Nanobody mutations against the H+-ATPase subunit F of Acidilobales

The target was the archaeal/vacuolar-type H+-ATPase subunit F from Acidilobales: MIKLSSEGKLIVIGDRQSANLFKLAGITIIDANNQKEAEEGLKKAKEKGGTLAIILKHIVDDEASLRNLANSLNITLLILPTKWVKAEPINIDKLLAKALGMG

The starting nanobody, numbered sequentially along its chain, was: EVQLVESGGGLVQPGGSLTLSCAASGFTFSTSFMAWYRQAPGKKRELVAGIDSGGGTNYMDSVKGRFTISRDNAKNSVYLQMNSLRAEDTAVYYCARLRFRPETATFSIHWGQGTLVTVSS

Here is the predicted structure of the unmutated complex.
Amino acid sequence: MIKLSSEGKLIVIGDRQSANLFKLAGITIIDANNQKEAEEGLKKAKEKGGTLAIILKHIVDDEASLRNLANSLNITLLILPTKWVKAEPINIDKLLAKALGMG
Amino acid sequence: EVQLVESGGGLVQPGGSLTLSCAASGFTFSTSFMAWYRQAPGKKRELVAGIDSGGGTNYMDSVKGRFTISRDNAKNSVYLQMNSLRAEDTAVYYCARLRFRPETATFSIHWGQGTLVTVSS
């Protein structure tokens, strides 16, 4: 059965400096500065109803562990290169399309 | 009610071209982010191309230089011009509308029913 529509909630997990542009765009931010905090951030994202999470790559030590955790929480995960955030204007619709197409 | 109707799919030889069309209704088309996705048998649906309300585009790497997404706001339509087609481009292609609501950080995606593109000799 193909669903003709779906809805979800986007949450960004990262340090305040790198995630600031997402905050200015009105997106919920969960503060995280390292792998352990990112893992806790995914759990908090689930509690907040998150279905799609973006984690900034520079705080990640073990991508596989984060992907496994996100899968267990039914959260679609995009690990975003930090260079991308600093080098480009943030286009939320483009990020959503990319994340939904990867997951 | 949001409706997205794809057309233009078919059988084409490698190296050939096709133009896909998507007629949209039930929402304000001119301010919407529109996209084409595709799904090959046994694979996950993947983003092919996207176009924002101002005409800014993005593409997956494997289609850059071969595919062009465009929109016509007067006709509420989005198009995908596919050139230099390859066997790996064989898939069902879906038109999609994405909406993000910043006040609640929520998003929605609406799908068309899809149009089949087969690239075979």

All structures and changes in binding described here came from a computational model that assessed predicted interfaces, and none was measured.

The first mutant, F33N+T104E, scored below the starting design. In CDR1, the binder's F33 had rested against the target's helical residues D93, K94 and A97, while T104 in CDR3 only grazed target K9. The mutant could not be placed on the target with confidence. Losing a broad ring against the helix was a plausible cause, although the two mutations were not separated. The starting design remained the parent sequence, the best so far and the basis for the next mutant.

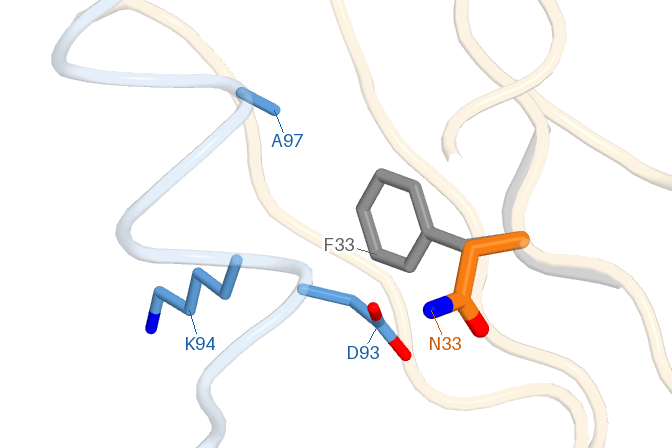
F33N laid onto the parent's pose, with the old side chain in gray, the new one in orange, and target D93, K94 and A97 in blue. Here and below, any dashes link polar atoms that lie close in one sampled model; a bond that most other predictions lack is treated as absent in the text.

With I109N, in CDR3, predicted affinity decreased sharply. The isoleucine had packed against target L100 while its backbone hydrogen-bonded to the backbone of target S6. No reliable complex emerged with asparagine. It has the same backbone groups to offer, so the likely problem was a polar amide facing a leucine.

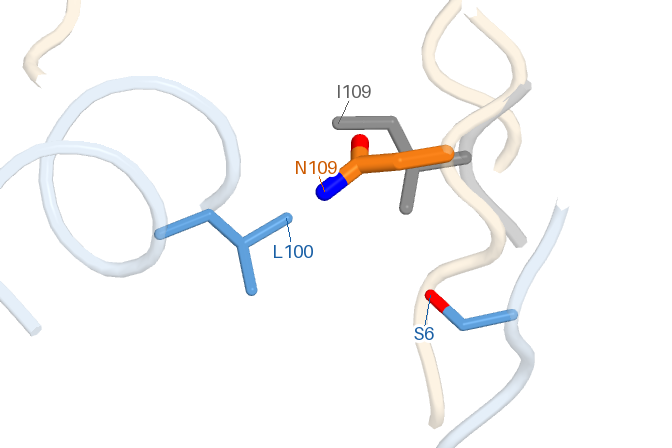
I109N overlaid on the parent's pose, beside target S6 and L100.

The CDR3 pair F107N+H110L was predicted to be very damaging. The binder's F107 had made a backbone hydrogen bond with target G8 and nestled among target G8, K9, L52, L96 and L100, while H110 lay against target S5. The mutant's binding position was uncertain. Removing a large ring from those leucines seemed costly, but either mutation could have contributed.

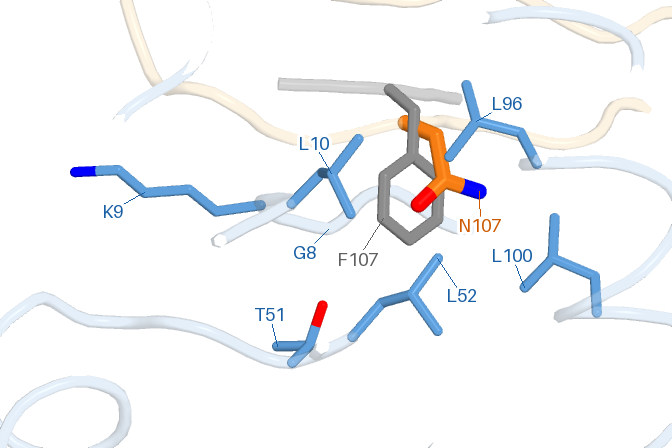
F107N laid onto the parent's pose, among target G8, K9, L10, T51, L52, L96 and L100.

Next came I109S, which scored far below the parent sequence. The isoleucine's contacts with target S6 and L100 gave way to no dependable arrangement. Serine, like asparagine, is polar, and the similar results suggested that this position needed a hydrocarbon surface to cover target L100.

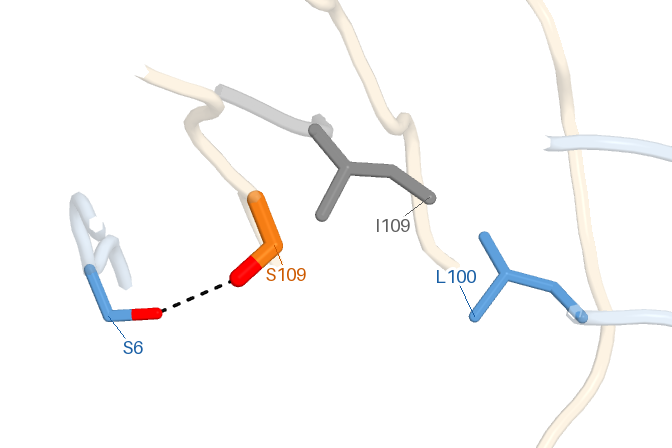
I109S, shown with target S6 and L100.

D52R+I109L was expected to reduce affinity. In CDR2, the binder's D52 had only brushed target N91, whereas I109 met target S6 and L100. The new contacts could not be modelled reliably. Leucine kept position 109 hydrophobic but moved its branch point, and arginine reversed the charge at 52 and added bulk, so shape, charge or both might have been responsible.

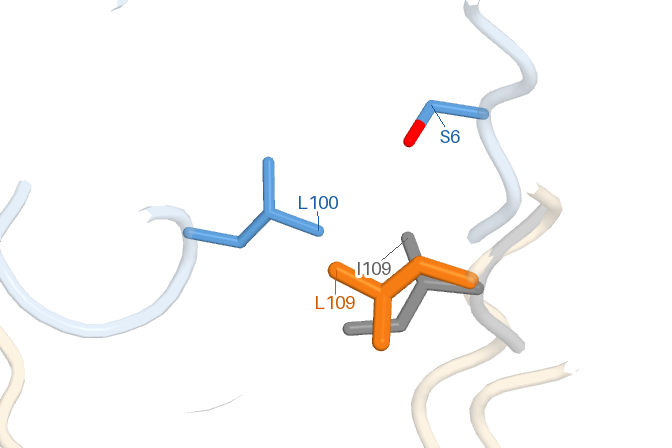
I109L, shown with target S6 and L100.

For F33V+S108Q, there was a large decrease in predicted affinity. The binder's F33 had covered target D93, K94 and A97, and S108 in CDR3 had made only glancing contact with target S6 and E7. The mutant had no convincing placement. Valine is hydrophobic but may have been too short to stand in for the ring, though a cost from the glutamine could not be excluded.

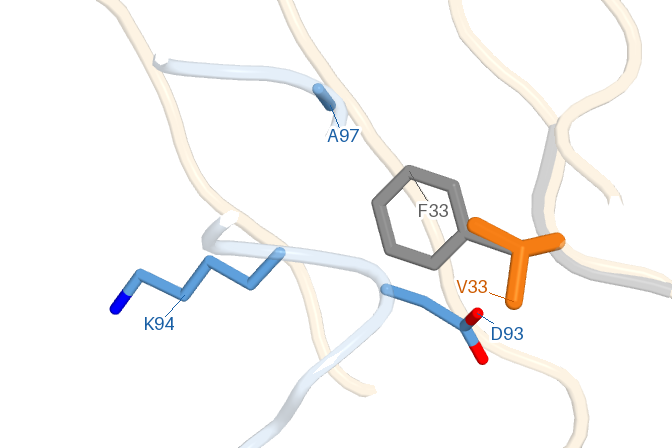
F33V overlaid on the parent's pose, against target D93, K94 and A97.

F107N on its own was predicted to be severely damaging. Where phenylalanine had paired with the backbone of target G8 and packed against target L52, L96 and L100, asparagine left the complex poorly defined. The mutation therefore did not need H110L to do harm, and the ring looked like a hydrophobic anchor for CDR3.

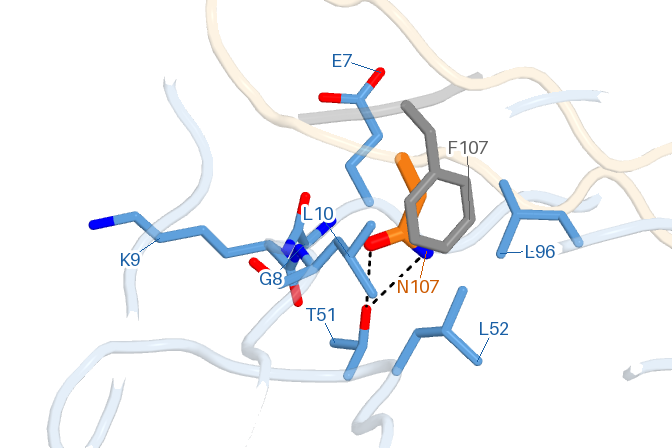
F107N, surrounded by target E7, G8, K9, L10, T51, L52 and L96.

With F33Y, predicted affinity increased. Tyrosine lay against target D93, K94 and A97, just as phenylalanine had. Its hydroxyl may have suited the charged edge of this patch while the ring preserved the packing, but no new hydrogen bond appeared, and the contacts alone did not explain the gain. This mutant became the parent sequence.

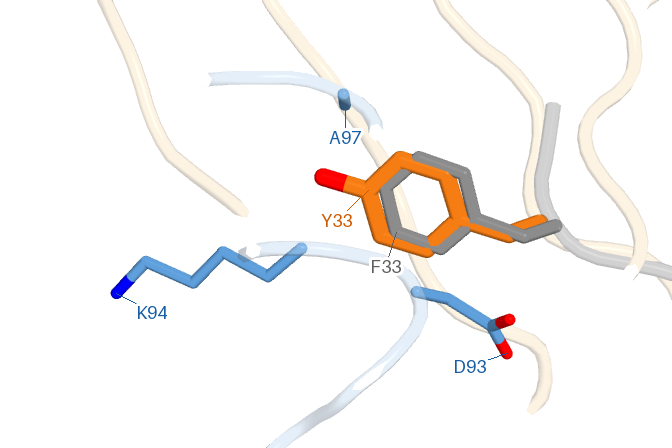
F33Y, shown with target D93, K94 and A97.

On that background, I109V was predicted to be tolerated, scoring about level with the parent sequence. Valine gave up the isoleucine's packing against target S6 but kept the backbone hydrogen bond to it, along with the contact with target L100. A smaller beta-branched hydrophobic residue was apparently enough. The parent sequence stayed as it was.

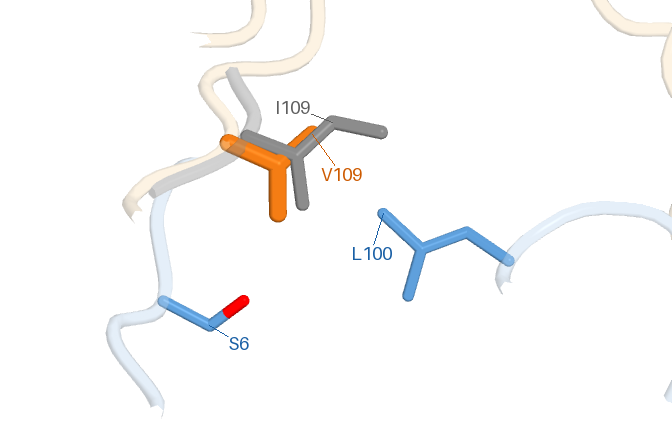
I109V, beside target S6 and L100.

G54D+T104D left predicted affinity essentially unchanged. Position 54, in CDR2, had no consistent contact with the target as either glycine or aspartate, and position 104 merely skimmed target K9 before and after. A nearby lysine did not guarantee a salt bridge, and neither mutation was kept.

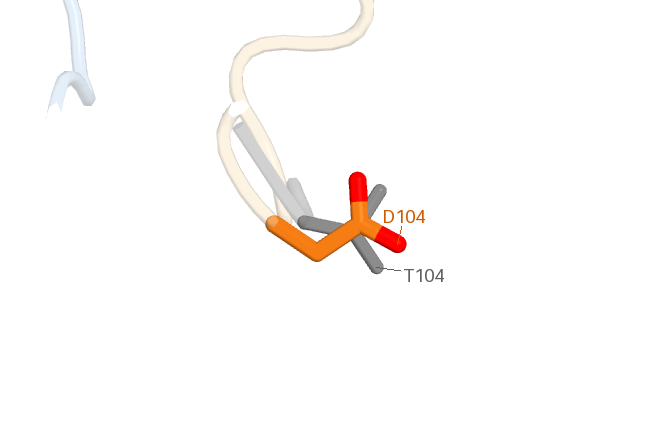
T104D, with no target residue close enough to be drawn.

Y33E was expected to reduce affinity greatly. The tyrosine had spanned target D93, K94 and A97, and with glutamate no trustworthy complex was obtained. Although target K94 offered a positive charge, glutamate removed the flat packing surface and may also have been repelled by target D93. Together with the earlier mutants, this pointed to a preference for an aromatic ring at position 33.

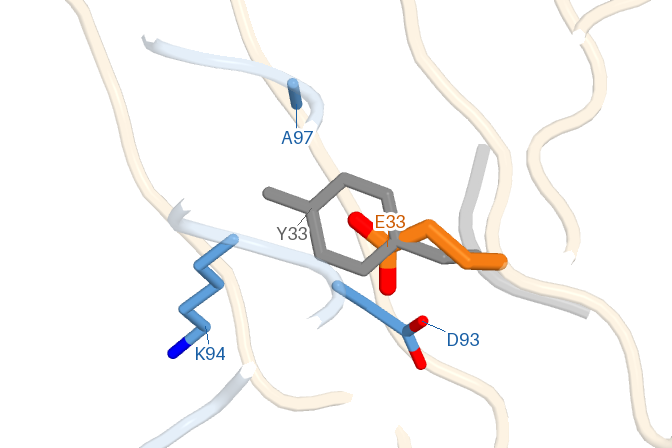
Y33E, shown with target D93, K94 and A97.

The combination T104R+S108Y scored below the parent sequence. Tyrosine kept the serine's packing against target E7 and added a hydrogen bond to it, and the binder's F100 gained a backbone hydrogen bond to target D93. Arginine, like threonine, hardly reached target K9. These contacts did not account for the loss. A positive charge near the lysine or the bulk of tyrosine might have mattered, but added hydrogen bonds clearly did not ensure a better prediction.

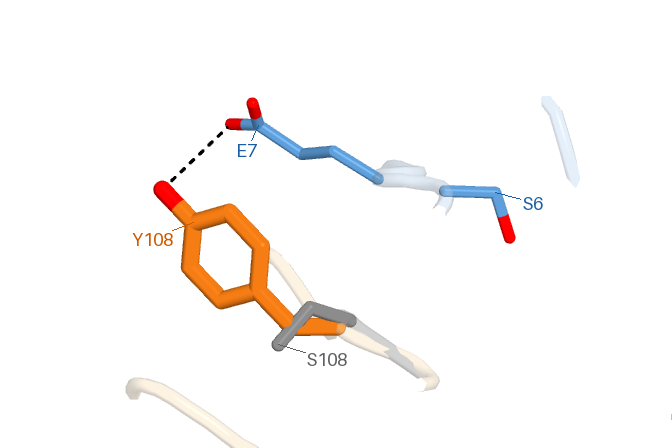
S108Y, beside target S6 and E7.

A105S, in CDR3, was predicted to be advantageous. Alanine had offered only a backbone hydrogen bond with target L10. Serine kept it, used its hydroxyl to bond to the backbones of target L10 and T28, and packed against target I27 and T28. Nearby, the binder's T104 gained a backbone hydrogen bond to target K9, and T106 settled against the same lysine. The small hydroxyl seemed to satisfy exposed backbone groups and seat this stretch of the loop more closely. A105S joined F33Y in the parent sequence.

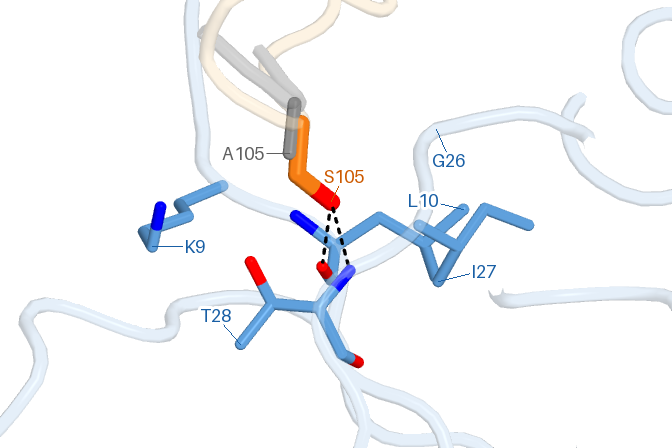
A105S, among target K9, L10, G26, I27 and T28.

With L98R+F100V, also in CDR3, predicted affinity decreased steeply. The binder's L98 had contacted target L96 and A97, and its F100 had reached across target L10, G26, I27, I92 and L96. The mutant could not be positioned reliably. Bringing a charge to this nonpolar surface and shrinking the ring that covered it were both plausible penalties, and their shares remained unknown.

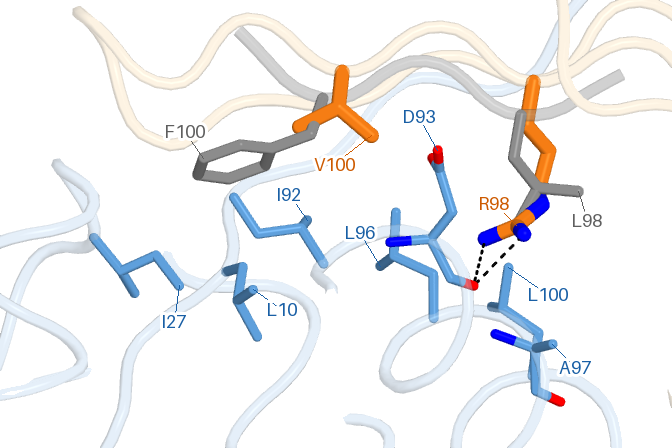
L98R+F100V, with target L10, I27, I92, D93, L96, A97 and L100.

N58D+I109V was expected to enhance affinity. In CDR2, asparagine had already leaned on target K94, and aspartate kept that contact while adding a salt bridge. Valine preserved the backbone bond with target S6 and the packing against target L100. Since I109V alone had been neutral in an earlier parent, the new charge pair was the likelier source of the gain. Unlike the aspartates tried at 54 and 104, this one went where a side chain already sat firmly against a lysine. Both mutations were carried forward.

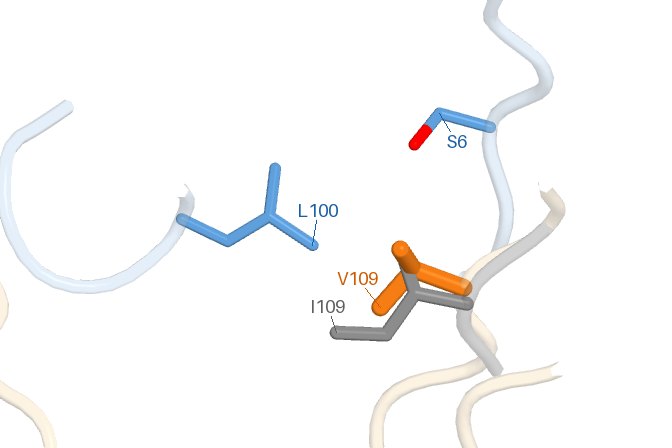
I109V from the paired mutant, with target S6 and L100.

The reversion S105A scored far below this new parent sequence. Alanine retained the backbone bond with target L10 and the contact with target I27. It lost the hydroxyl's bonds to target L10 and T28 and the packing against T28, and the binder's T104 lost its backbone bond to target K9. This supported the idea that the hydroxyl organized the surrounding loop, although the contacts did not explain why the loss exceeded the earlier gain. Serine was retained.

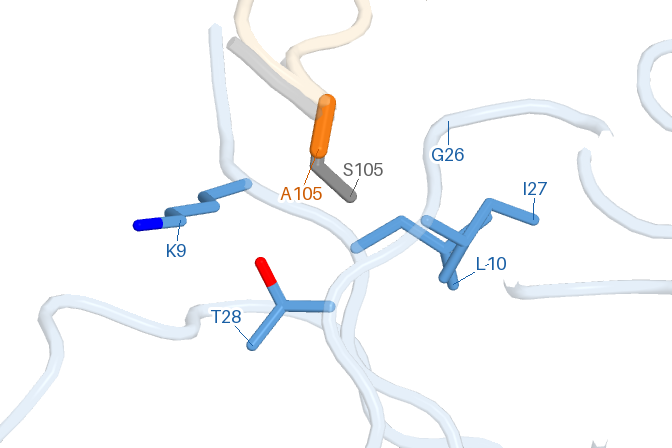
S105A, among target K9, L10, G26, I27 and T28.

The best design overall was F33Y+N58D+A105S+I109V, which scored far above the start and had a confidently predicted interface. Its sequence was: EVQLVESGGGLVQPGGSLTLSCAASGFTFSTSYMAWYRQAPGKKRELVAGIDSGGGTDYMDSVKGRFTISRDNAKNSVYLQMNSLRAEDTAVYYCARLRFRPETSTFSVHWGQGTLVTVSS

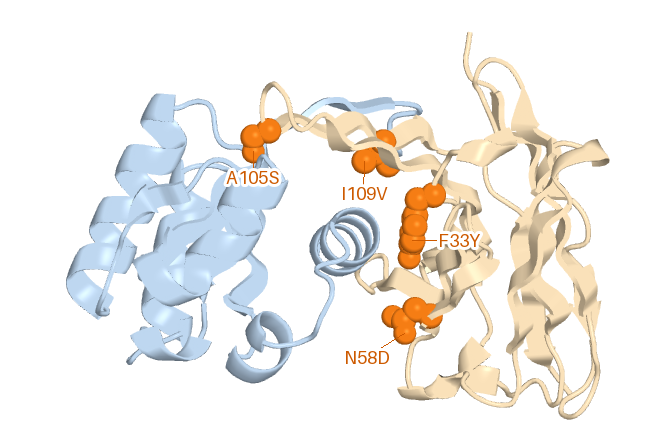
The whole final complex, with the target in pale blue, the binder in pale orange, and the side chains that differ from the start as orange spheres.

So what did this target want from a binder? The predictions favored a CDR3 that ran alongside the target's N-terminal segment, backbone to backbone, with binder residues 105, 107, 109 and the adjoining framework W111 bonded to target L10, G8, S6 and L4, respectively. Along that stretch they favored a small hydroxyl at 105, a phenylalanine among the target's leucines at 107, and isoleucine or valine at 109. The binder's L98 and F100, tested only together, extended the hydrophobic cover. Against the target's helix, the preference was for an aromatic ring at 33, ideally tyrosine, and probably an aspartate at 58 facing target K94. Framework Y37 and L47 also met that helix but were never varied.

The predictions argued against polar replacements at 107 and 109, giving up the ring at 33, and combining a charge at 98 with a smaller residue at 100. Mutants that changed the charge at the lightly engaged positions 52, 54 and 104, or added bulk at 108, brought no predicted benefit. The designs that fared best kept the hydrophobic contacts intact and made small polar changes where a partner was already within reach.